Client: A tryptophan on a loop, with tyrosines close by, stands out on the surface of DELTA-actitoxin-Afr1e, a pore-forming toxin from the sea anemone Actinia fragacea.

The target sequence is: SADVAGAVIDGAGLGFDVLKTVLEALGNVKRKIAVGIDNESGRTWTAMNTYFRSGTSDIVLPHKVAHGKALLYNGQKNRGPVATGVVGVIAYSMSDGNTLAVLFSVPYDYNWYSNWWNVRVYKGQKRANQRMYEELYYHRSPFRGDNGWHSRSLGYGLKSRGFMNSSGHAILEIHVTKA

The starting minibinder, 73 residues long, is: MKVDRVERLAPNEVRFYDENGRVLATIRMDLHPDGNADPDINLHVPFPNPHALPAEMQAALRRMYEELKAAQQ

Co-folded model of the target and the binder:
Amino acid sequence: SADVAGAVIDGAGLGFDVLKTVLEALGNVKRKIAVGIDNESGRTWTAMNTYFRSGTSDIVLPHKVAHGKALLYNGQKNRGPVATGVVGVIAYSMSDGNTLAVLFSVPYDYNWYSNWWNVRVYKGQKRANQRMYEELYYHRSPFRGDNGWHSRSLGYGLKSRGFMNSSGHAILEIHVTKA
Amino acid sequence: MKVDRVERLAPNEVRFYDENGRVLATIRMDLHPDGNADPDINLHVPFPNPHALPAEMQAALRRMYEELKAAQQ
């Protein structure tokens, strides 16, 4: 498949160059994000939804992501004379019955706020919503988008490693693997 | 937080103050050739909502945007 938002690619192909291409396909706005999530979990992922606290996306989540594949996704601030970031939660149902949740947060102001991201597994099927956003952003130890790699155990036999830059033209790259 | 005064620093730049004269935010807006305007926002204090500006500041930005569009004609 092509390296565009909404595509599923081989997981080995996920990297900065692909995500930069996804990001550059978006319009000229001050806040936008390219998201890549590599499924090395041994489970099949099925899209549930994306919840946007701020901003929007012009595409839907890739429907199915098999083990060994990575999804490509995007978001951007609302167009026009509005001061919004691009902030939300992606939710995927996994074949083990649990939910993979990914927070992305690119704020409209960098004097007081930073880029943040998070990845967690919720027991059972849980759609992304305001409450999940609040949990991931405020209460479940998000990572700062600091141009570095961060790792954590997700439970359920899984772990993650991810990267987010500190820019308003953001890249979020996450690899979910067996623990 | 309560906006008390709005100062226009330039045709494309506005500053907001509270009732004690404390600067709350400075916002600059460049009008793109396609008519889009991406605000550059500089908060001087933390705001209650980290993801969206208060409504009265958004209204001021919309007014400035319309003035910039009109001046471009």
């Amino acid at each position: 498949s092509a390296d565009v938002a909404g595509a599923v690619i081989d997981g080995a192909g996920l990297g900065f160059d692909v995500l930069k291409t996804v990001l550059e396909a978006l319009g000229n706005v001050k806040r936008k994000i390219a998201v890549g999530i590599d499924n090395e979990s041994g489970r099949t992922w099925t899209a549930m939804n994306t919840y946007f606290r701020s901003g929007t996306s012009d595409i839907v989540l890739p429907h199915k992501v098999a083990h060994g594949k990575a999804l490509l996704y995007n978001g951007q601030k609302n167009r026009g004379p509005v001061a919004t970031g691009v902030v939300g939660v992606i939710a995927y149902s996994m074949s083990d019955g649990n939910t993979l949740a990914v927070l992305f947060s690119v704020p409209y102001d960098y004097n007081w706020y930073s880029n943040w991201w998070n990845v967690r597994v919720y027991k059972g099927q849980k759609r992304a919503n305001q409450r999940m956003y609040e949990e991931l952003y405020y209460h479940r130890s998000p990572f700062r988008g600091d141009n570095g790699w961060h790792s954590r155990s997700l439970g359920y036999g899984l772990k993650s490693r991810g990267f987010m830059n500190s820019s308003g033209h953001a890249i979020l790259e996450i690899h979910v693997t067996k623990a | 937080m309560k906006v008390d005064r709005v100062e226009r620093l330039a045709p494309n730049e506005v500053r907001f103050y509270d009732e004690n004269g404390r600067v709350l935010a400075t916002i600059r807006m460049d009008l793109h050739p396609d008519g889009n305007a991406d605000p550059d926002i500089n908060l001087h204090v933390p705001f209650p909502n980290p993801h969206a500006l208060p409504a009265e500041m958004q209204a001021a930005l919309r007014r400035m945007y319309e003035e910039l569009k009109a001046a471009q004609q």

How should I read the comparisons?

Consultant: The structures and outcomes all come from prediction, so treat them as plausible estimates rather than measurements. Each mutant is made from, and compared with, the baseline: the best binder so far.

Client: The first mutant has P39Q and N42I, in the binder's fourth strand. What do the old residues touch, and how does it fare?

Consultant: The starting design has no reliable placement on the target, so its contacts are unknown. The mutant ranks about the same and is not kept. Q39 hydrogen-bonds to the backbone of target G80 and P81 and rests against A83, while I42 grazes target N111, without evident benefit.

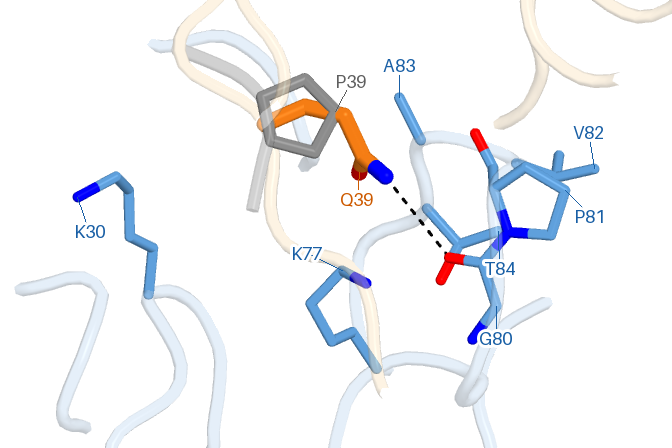
P39Q, with the old side chain gray, the new one orange, and target residues including G80, P81 and A83 blue. Here and below, any dashes link polar atoms that lie close in one sampled model; the discussion ignores those that don't recur across predictions.

Client: What about H51Y and A52V, in a binder loop?

Consultant: That pair ranks lower. The placement remains uncertain, so contacts cannot explain why.

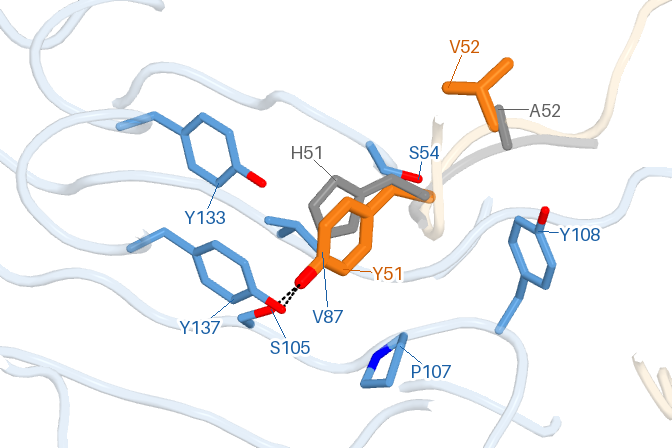
H51Y and A52V, with target V87, Y108, Y133 and Y137.

Client: And H32L in the third strand, with I41L and N42I in the fourth?

Consultant: This mutant ranks lower. It is more hydrophobic, but still has no dependable interface to interpret.

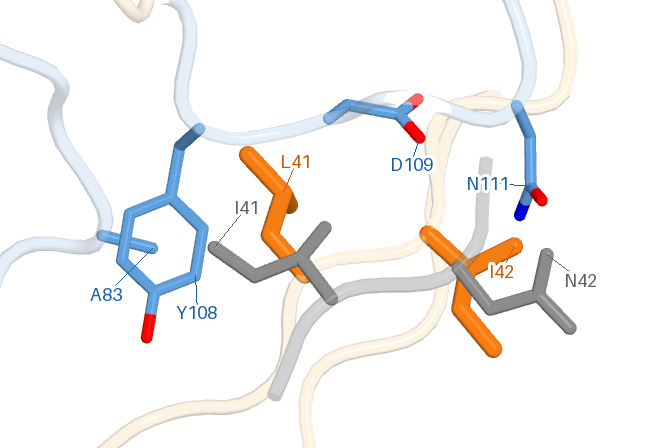
I41L and N42I, with target A83, Y108, D109 and N111.

Client: How do the loop changes P46V and H51T do?

Consultant: They rank lower, again without a settled position on the target. The starting design remains the baseline.

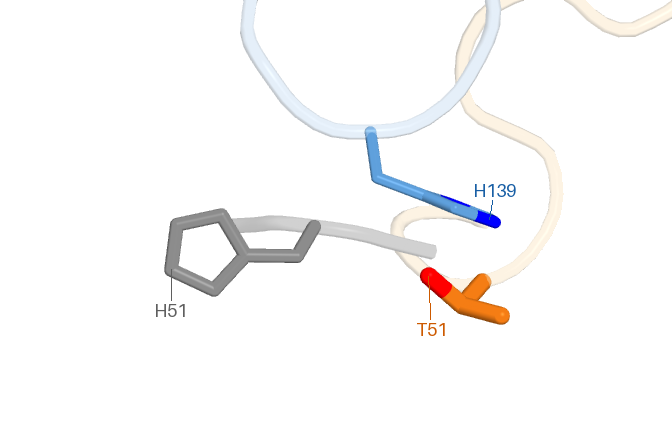
H51T, with the old binder overlaid on the new pose and target H139 drawn.

Client: Next are N36D and P39F, both in the fourth strand.

Consultant: The mutant ranks far higher and becomes the baseline. The binder now has a defined position. D36 forms salt bridges with target K77 and R79 and hydrogen-bonds to the G80 backbone, while F39 lies against target P81, V82 and A83. An acid facing basic residues and a ring covering a nonpolar patch are both plausible anchors, though their contributions cannot be separated.

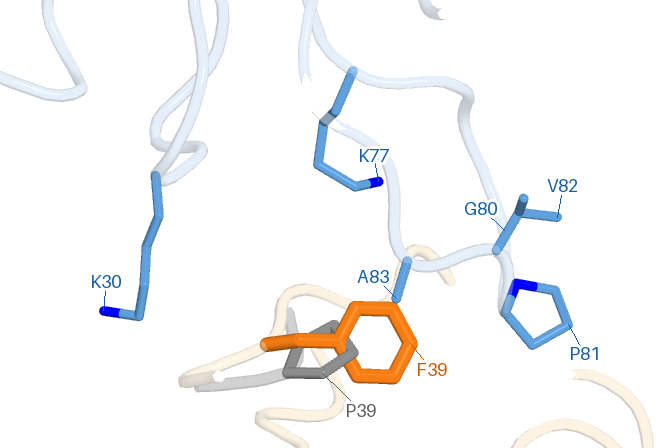
P39F, with target K77, G80, P81, V82 and A83.

Client: From there, what do N42L and P46D do? Binder N42 only brushes target D109 and N111, and P46 rests on that tryptophan, W112.

Consultant: They rank lower. L42 meets target N111, and D46 stays against W112 while hydrogen-bonding to Y113. Binder N49 gains a hydrogen bond to target R53, but H51, A52 and Q58 lose contacts with target Y137, Y108 and P81, respectively. Removing the rigid proline may shift the loop, though N42L could also be responsible.

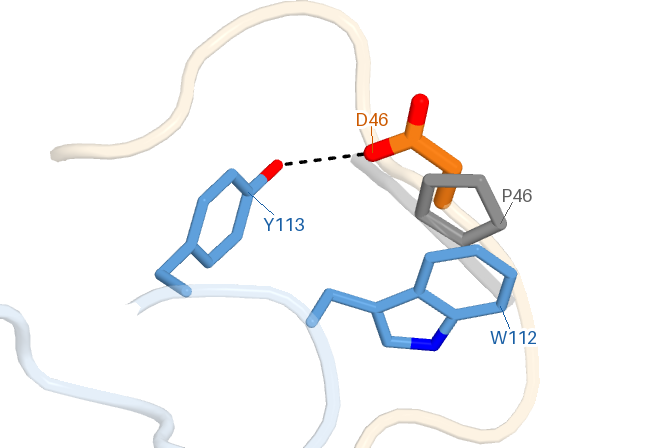
P46D, with target W112 and Y113.

Client: Consider H44L and H51V. Binder H44 grazes target W112, while H51 nestles among target R53, V87, Y133 and Y137, hydrogen-bonding to Y133.

Consultant: The result ranks lower. L44 remains peripheral. V51 keeps target R53 and V87 and adds a backbone hydrogen bond to S54, but loses both tyrosines. Backbone bonds to target Y108 and D109 also go. Valine is probably too short for this pocket, and its side chain cannot hydrogen-bond.

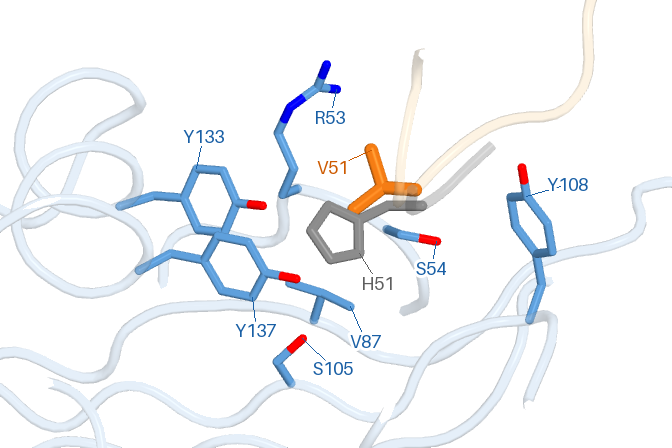
H51V, with target R53, S54, V87, Y133 and Y137.

Client: What if H44W and P46F put large aromatics at the two binder positions beside target W112?

Consultant: The ranking is essentially unchanged, and the baseline stays. W44 hardly reaches the target, while F46 contacts W112 and Y113. Binder P48 gains a backbone hydrogen bond to target Y113, but contacts with target Y108, D109 and Y137 are lost, so the gains and losses may cancel.

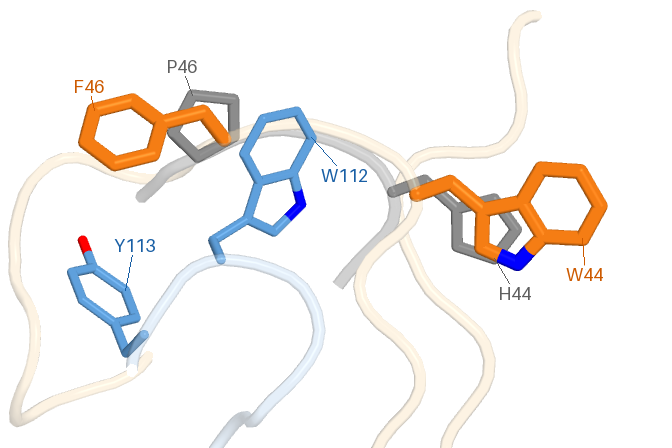
P46F and H44W, with target W112 and Y113.

Client: Then come I27A and Q58A. Binder I27, in the third strand, has no lasting target contact. Q58, in the helix, hydrogen-bonds to the backbone of target P81 and A83 and touches V82.

Consultant: This one ranks lower. Neither alanine engages the target, and packing against target V29, V87 and Y108 recedes, although binder H51 gains a hydrogen bond to R53. The cost could come from Q58's lost contacts or from I27A loosening the binder's own fold.

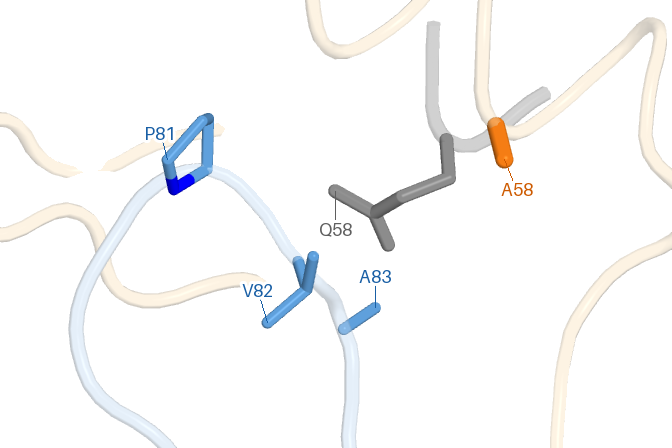
Q58A, with target P81, V82 and A83.

Client: How about N20D, I41V and A52E? Binder N20 is in a loop off the interface, I41 touches target A83 and Y108, and A52 makes a backbone hydrogen bond to Y108.

Consultant: Together they rank higher, and all are carried forward. E52 forms a salt bridge with target R53, V41 keeps Y108 but leaves A83, and D20 stays out of contact. The charge pair is an appealing explanation, though no change is isolated. Binder Q58 loses contact with target P81 and V82, so those interactions appear dispensable.

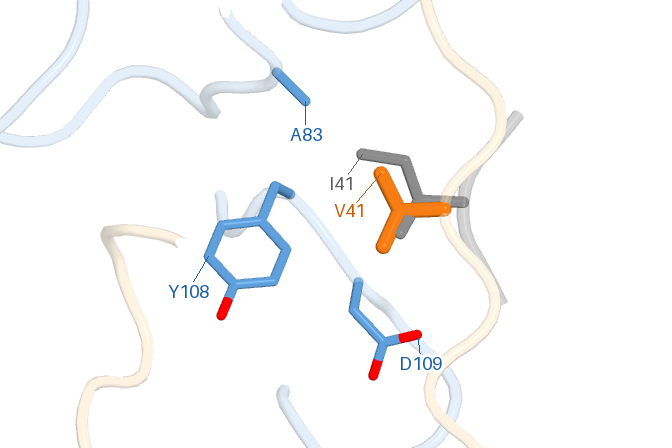
I41V, with target A83, Y108 and D109.

Client: Now M29E and N49S. Binder M29, in the third strand, makes no consistent target contact, and N49, in the loop, has a backbone hydrogen bond to target Y108.

Consultant: The pair ranks higher and sets a new baseline. E29 stays off the target, S49 keeps the backbone bond, and binder E52 gains its own to Y108. A small serine may help the loop settle, but an indirect effect of E29 is also possible.

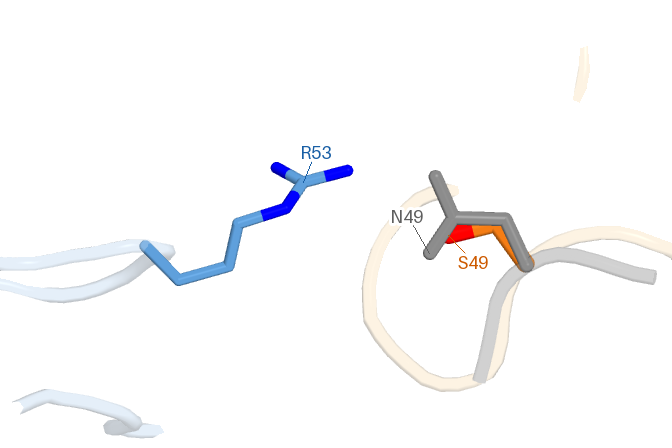
N49S, with target R53.

Client: What of D30H, H32L and V41I? Binder D30 forms a salt bridge with target K30, H32 skims target N28 and V29, and V41 sits against Y108.

Consultant: They rank lower. H30 and L32 make only glancing contact, and I41 keeps target Y108. Some packing appears elsewhere, but the bridge to target K30 is gone, as is one between binder D34 and target R79. The lost charge pairing probably outweighs the added packing.

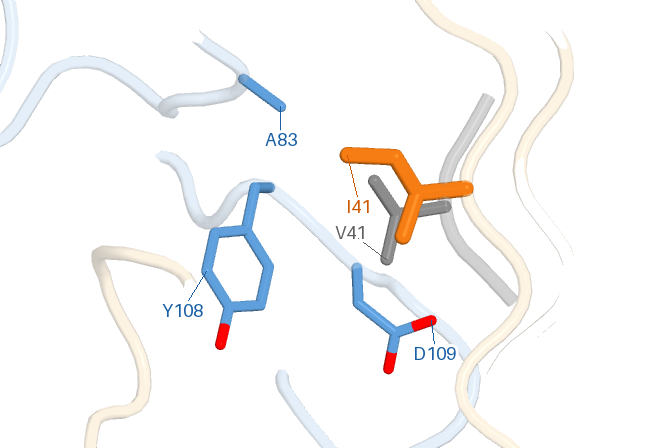
V41I, with target A83, Y108 and D109.

Client: And V41F with S49H? Both old residues meet target Y108, V41 by packing and S49 through its backbone.

Consultant: That mutant ranks far lower. Both new residues keep Y108, and F41 also reaches target A83. However, binder L43 loses its backbone bond to target D109, and H51 loses its packing against R53 and Y137. Extra bulk at either position may push the loop out of place.

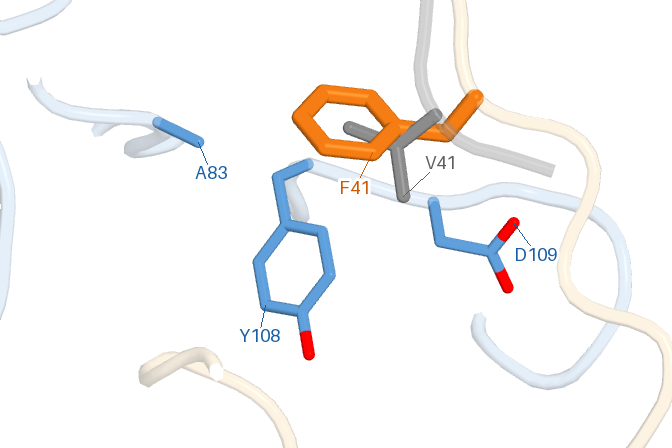
V41F, with target A83, Y108 and D109.

Client: Suppose D30H comes with H32E, replacing the acid paired with target K30 and the histidine near N28 and V29.

Consultant: It ranks lower. H30 lies against target K30 without a salt bridge, E32 has no stable contact, and binder D34 again loses target R79. Both mutants containing D30H fall, which suggests the acid matters, although both also replace H32.

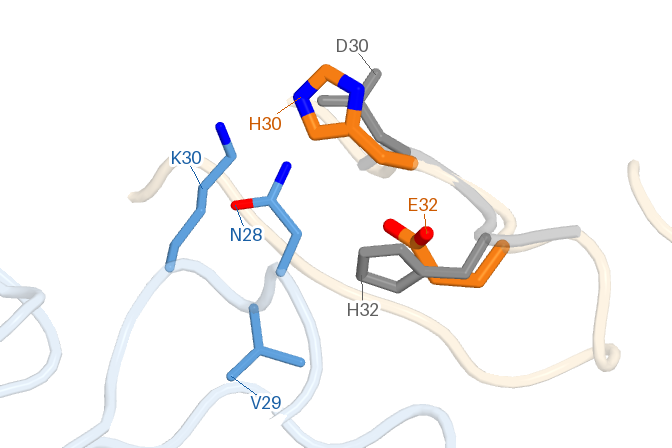
D30H and H32E, with target N28, V29 and K30.

Client: V41I and S49N restore the starting residues at two positions touching target Y108. Where does that land?

Consultant: Far lower in the ranking. I41 touches target A83 and Y108, and N49 keeps the backbone bond, but binder D40 loses its salt bridge and packing with target K30. Slightly larger residues may displace the strand, though the contacts do not fully explain so large a drop.

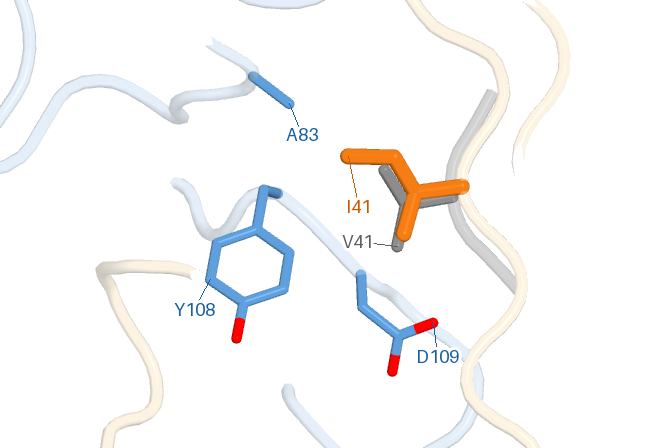
V41I, with target A83, Y108 and D109.

Client: In the binder's helix, R62 and Y65 both lean on target P81. What happens with R62V and Y65T?

Consultant: The mutant ranks slightly lower. Both replacements still reach P81, so the contacts offer little explanation. Valine and threonine branch near the backbone and may suit the helix less well.

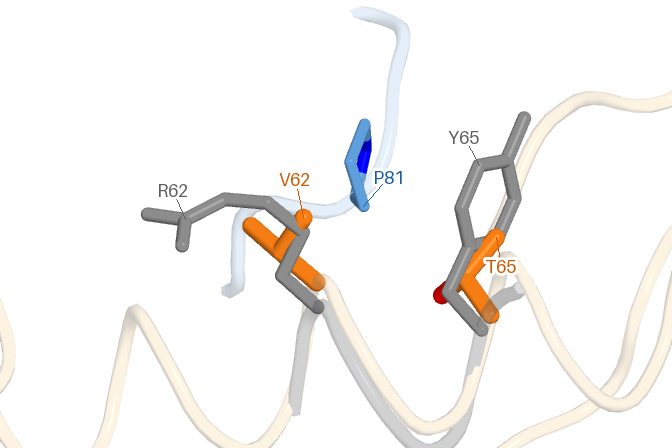
R62V and Y65T, with target P81.

Client: What about A37S and D40Q? Binder A37 has a backbone hydrogen bond to target K77, and D40 has that salt bridge with K30.

Consultant: These rank far lower. S37 keeps its bond and adds one to the target G80 backbone, while Q40 touches K30 with no charge to offer. Binder D38 picks up a bridge to K30, but D36 loses its bridge to target K77, and H51 leaves Y137. Disturbed charge pairing is a likely cause, and either change could contribute.

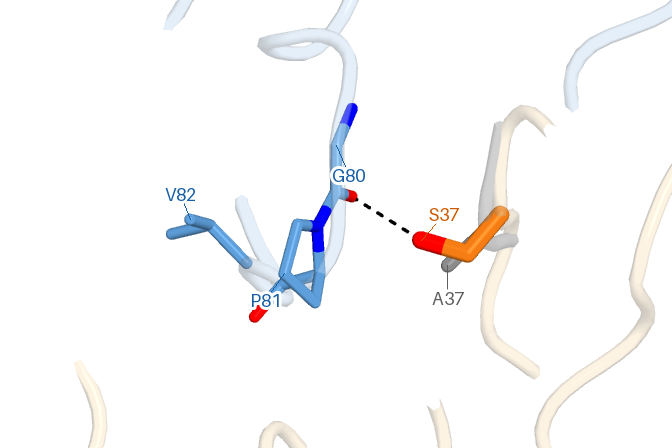
A37S, with target G80, P81 and V82.

Client: Take D36Q, P46W and H51L. Binder D36 engages target K77, R79 and G80, P46 rests on W112, and H51 occupies the pocket by Y133.

Consultant: The combination ranks far lower, and the binder can no longer be placed reliably. Removing a salt bridge, a rigid proline and the histidine's hydrogen bond at once probably undermines both ends of the interface, but the blame cannot be divided.

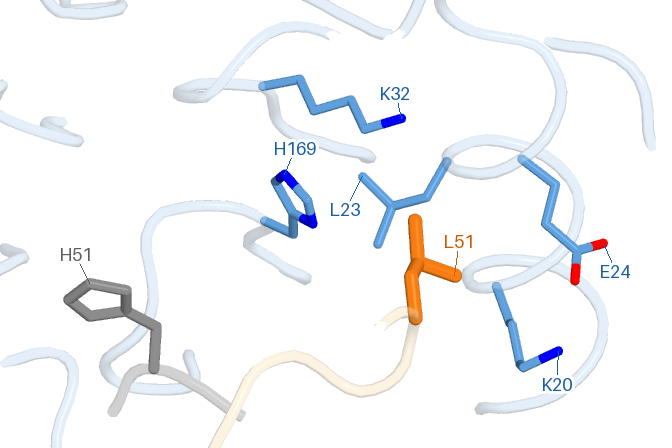
H51L, with the old binder overlaid on the new pose and target K20, L23, E24, K32 and H169 drawn.

Client: Which design is best overall?

Consultant: The baseline carrying N20D, M29E, N36D, P39F, I41V, N49S and A52E. It ranks far higher than the start and has a confidently predicted interface.

Its sequence is: MKVDRVERLAPNEVRFYDEDGRVLATIREDLHPDGDADFDVNLHVPFPSPHELPAEMQAALRRMYEELKAAQQ

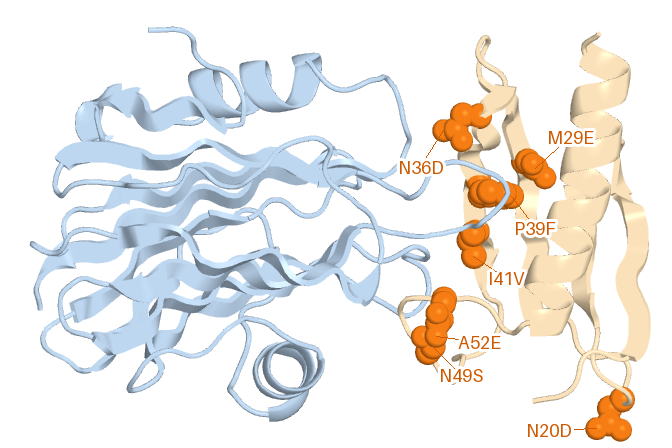
The final complex, with the target pale blue, the binder pale orange, and side chains that differ from the start as orange spheres.

Client: So what does this target want from a binder?

Consultant: The predictions favor acids facing its basic residues: binder D30 and D40 at target K30, D34 at R79, D36 at K77, and E52 at R53. They also favor nonpolar cover for target P81 to A83, supplied by the ring of binder F39, with the helix resting on P81.

Along the target's aromatic loop, from Y108 to Y113, the favored design relies largely on backbone hydrogen bonds from binder L43, V45, F47, S49 and E52. That fit seems to prefer compact side chains at binder positions 41 and 49. Binder P46 sits against target W112, and H51 offers a hydrogen-bonding ring to the pocket at Y133 and Y137.

The predictions argue against neutralizing the acids, enlarging positions 41 and 49 together, or replacing H51, although each lesson comes from changes made in combination. Added local contacts generally do not raise the ranking when established salt bridges or backbone bonds are lost in exchange.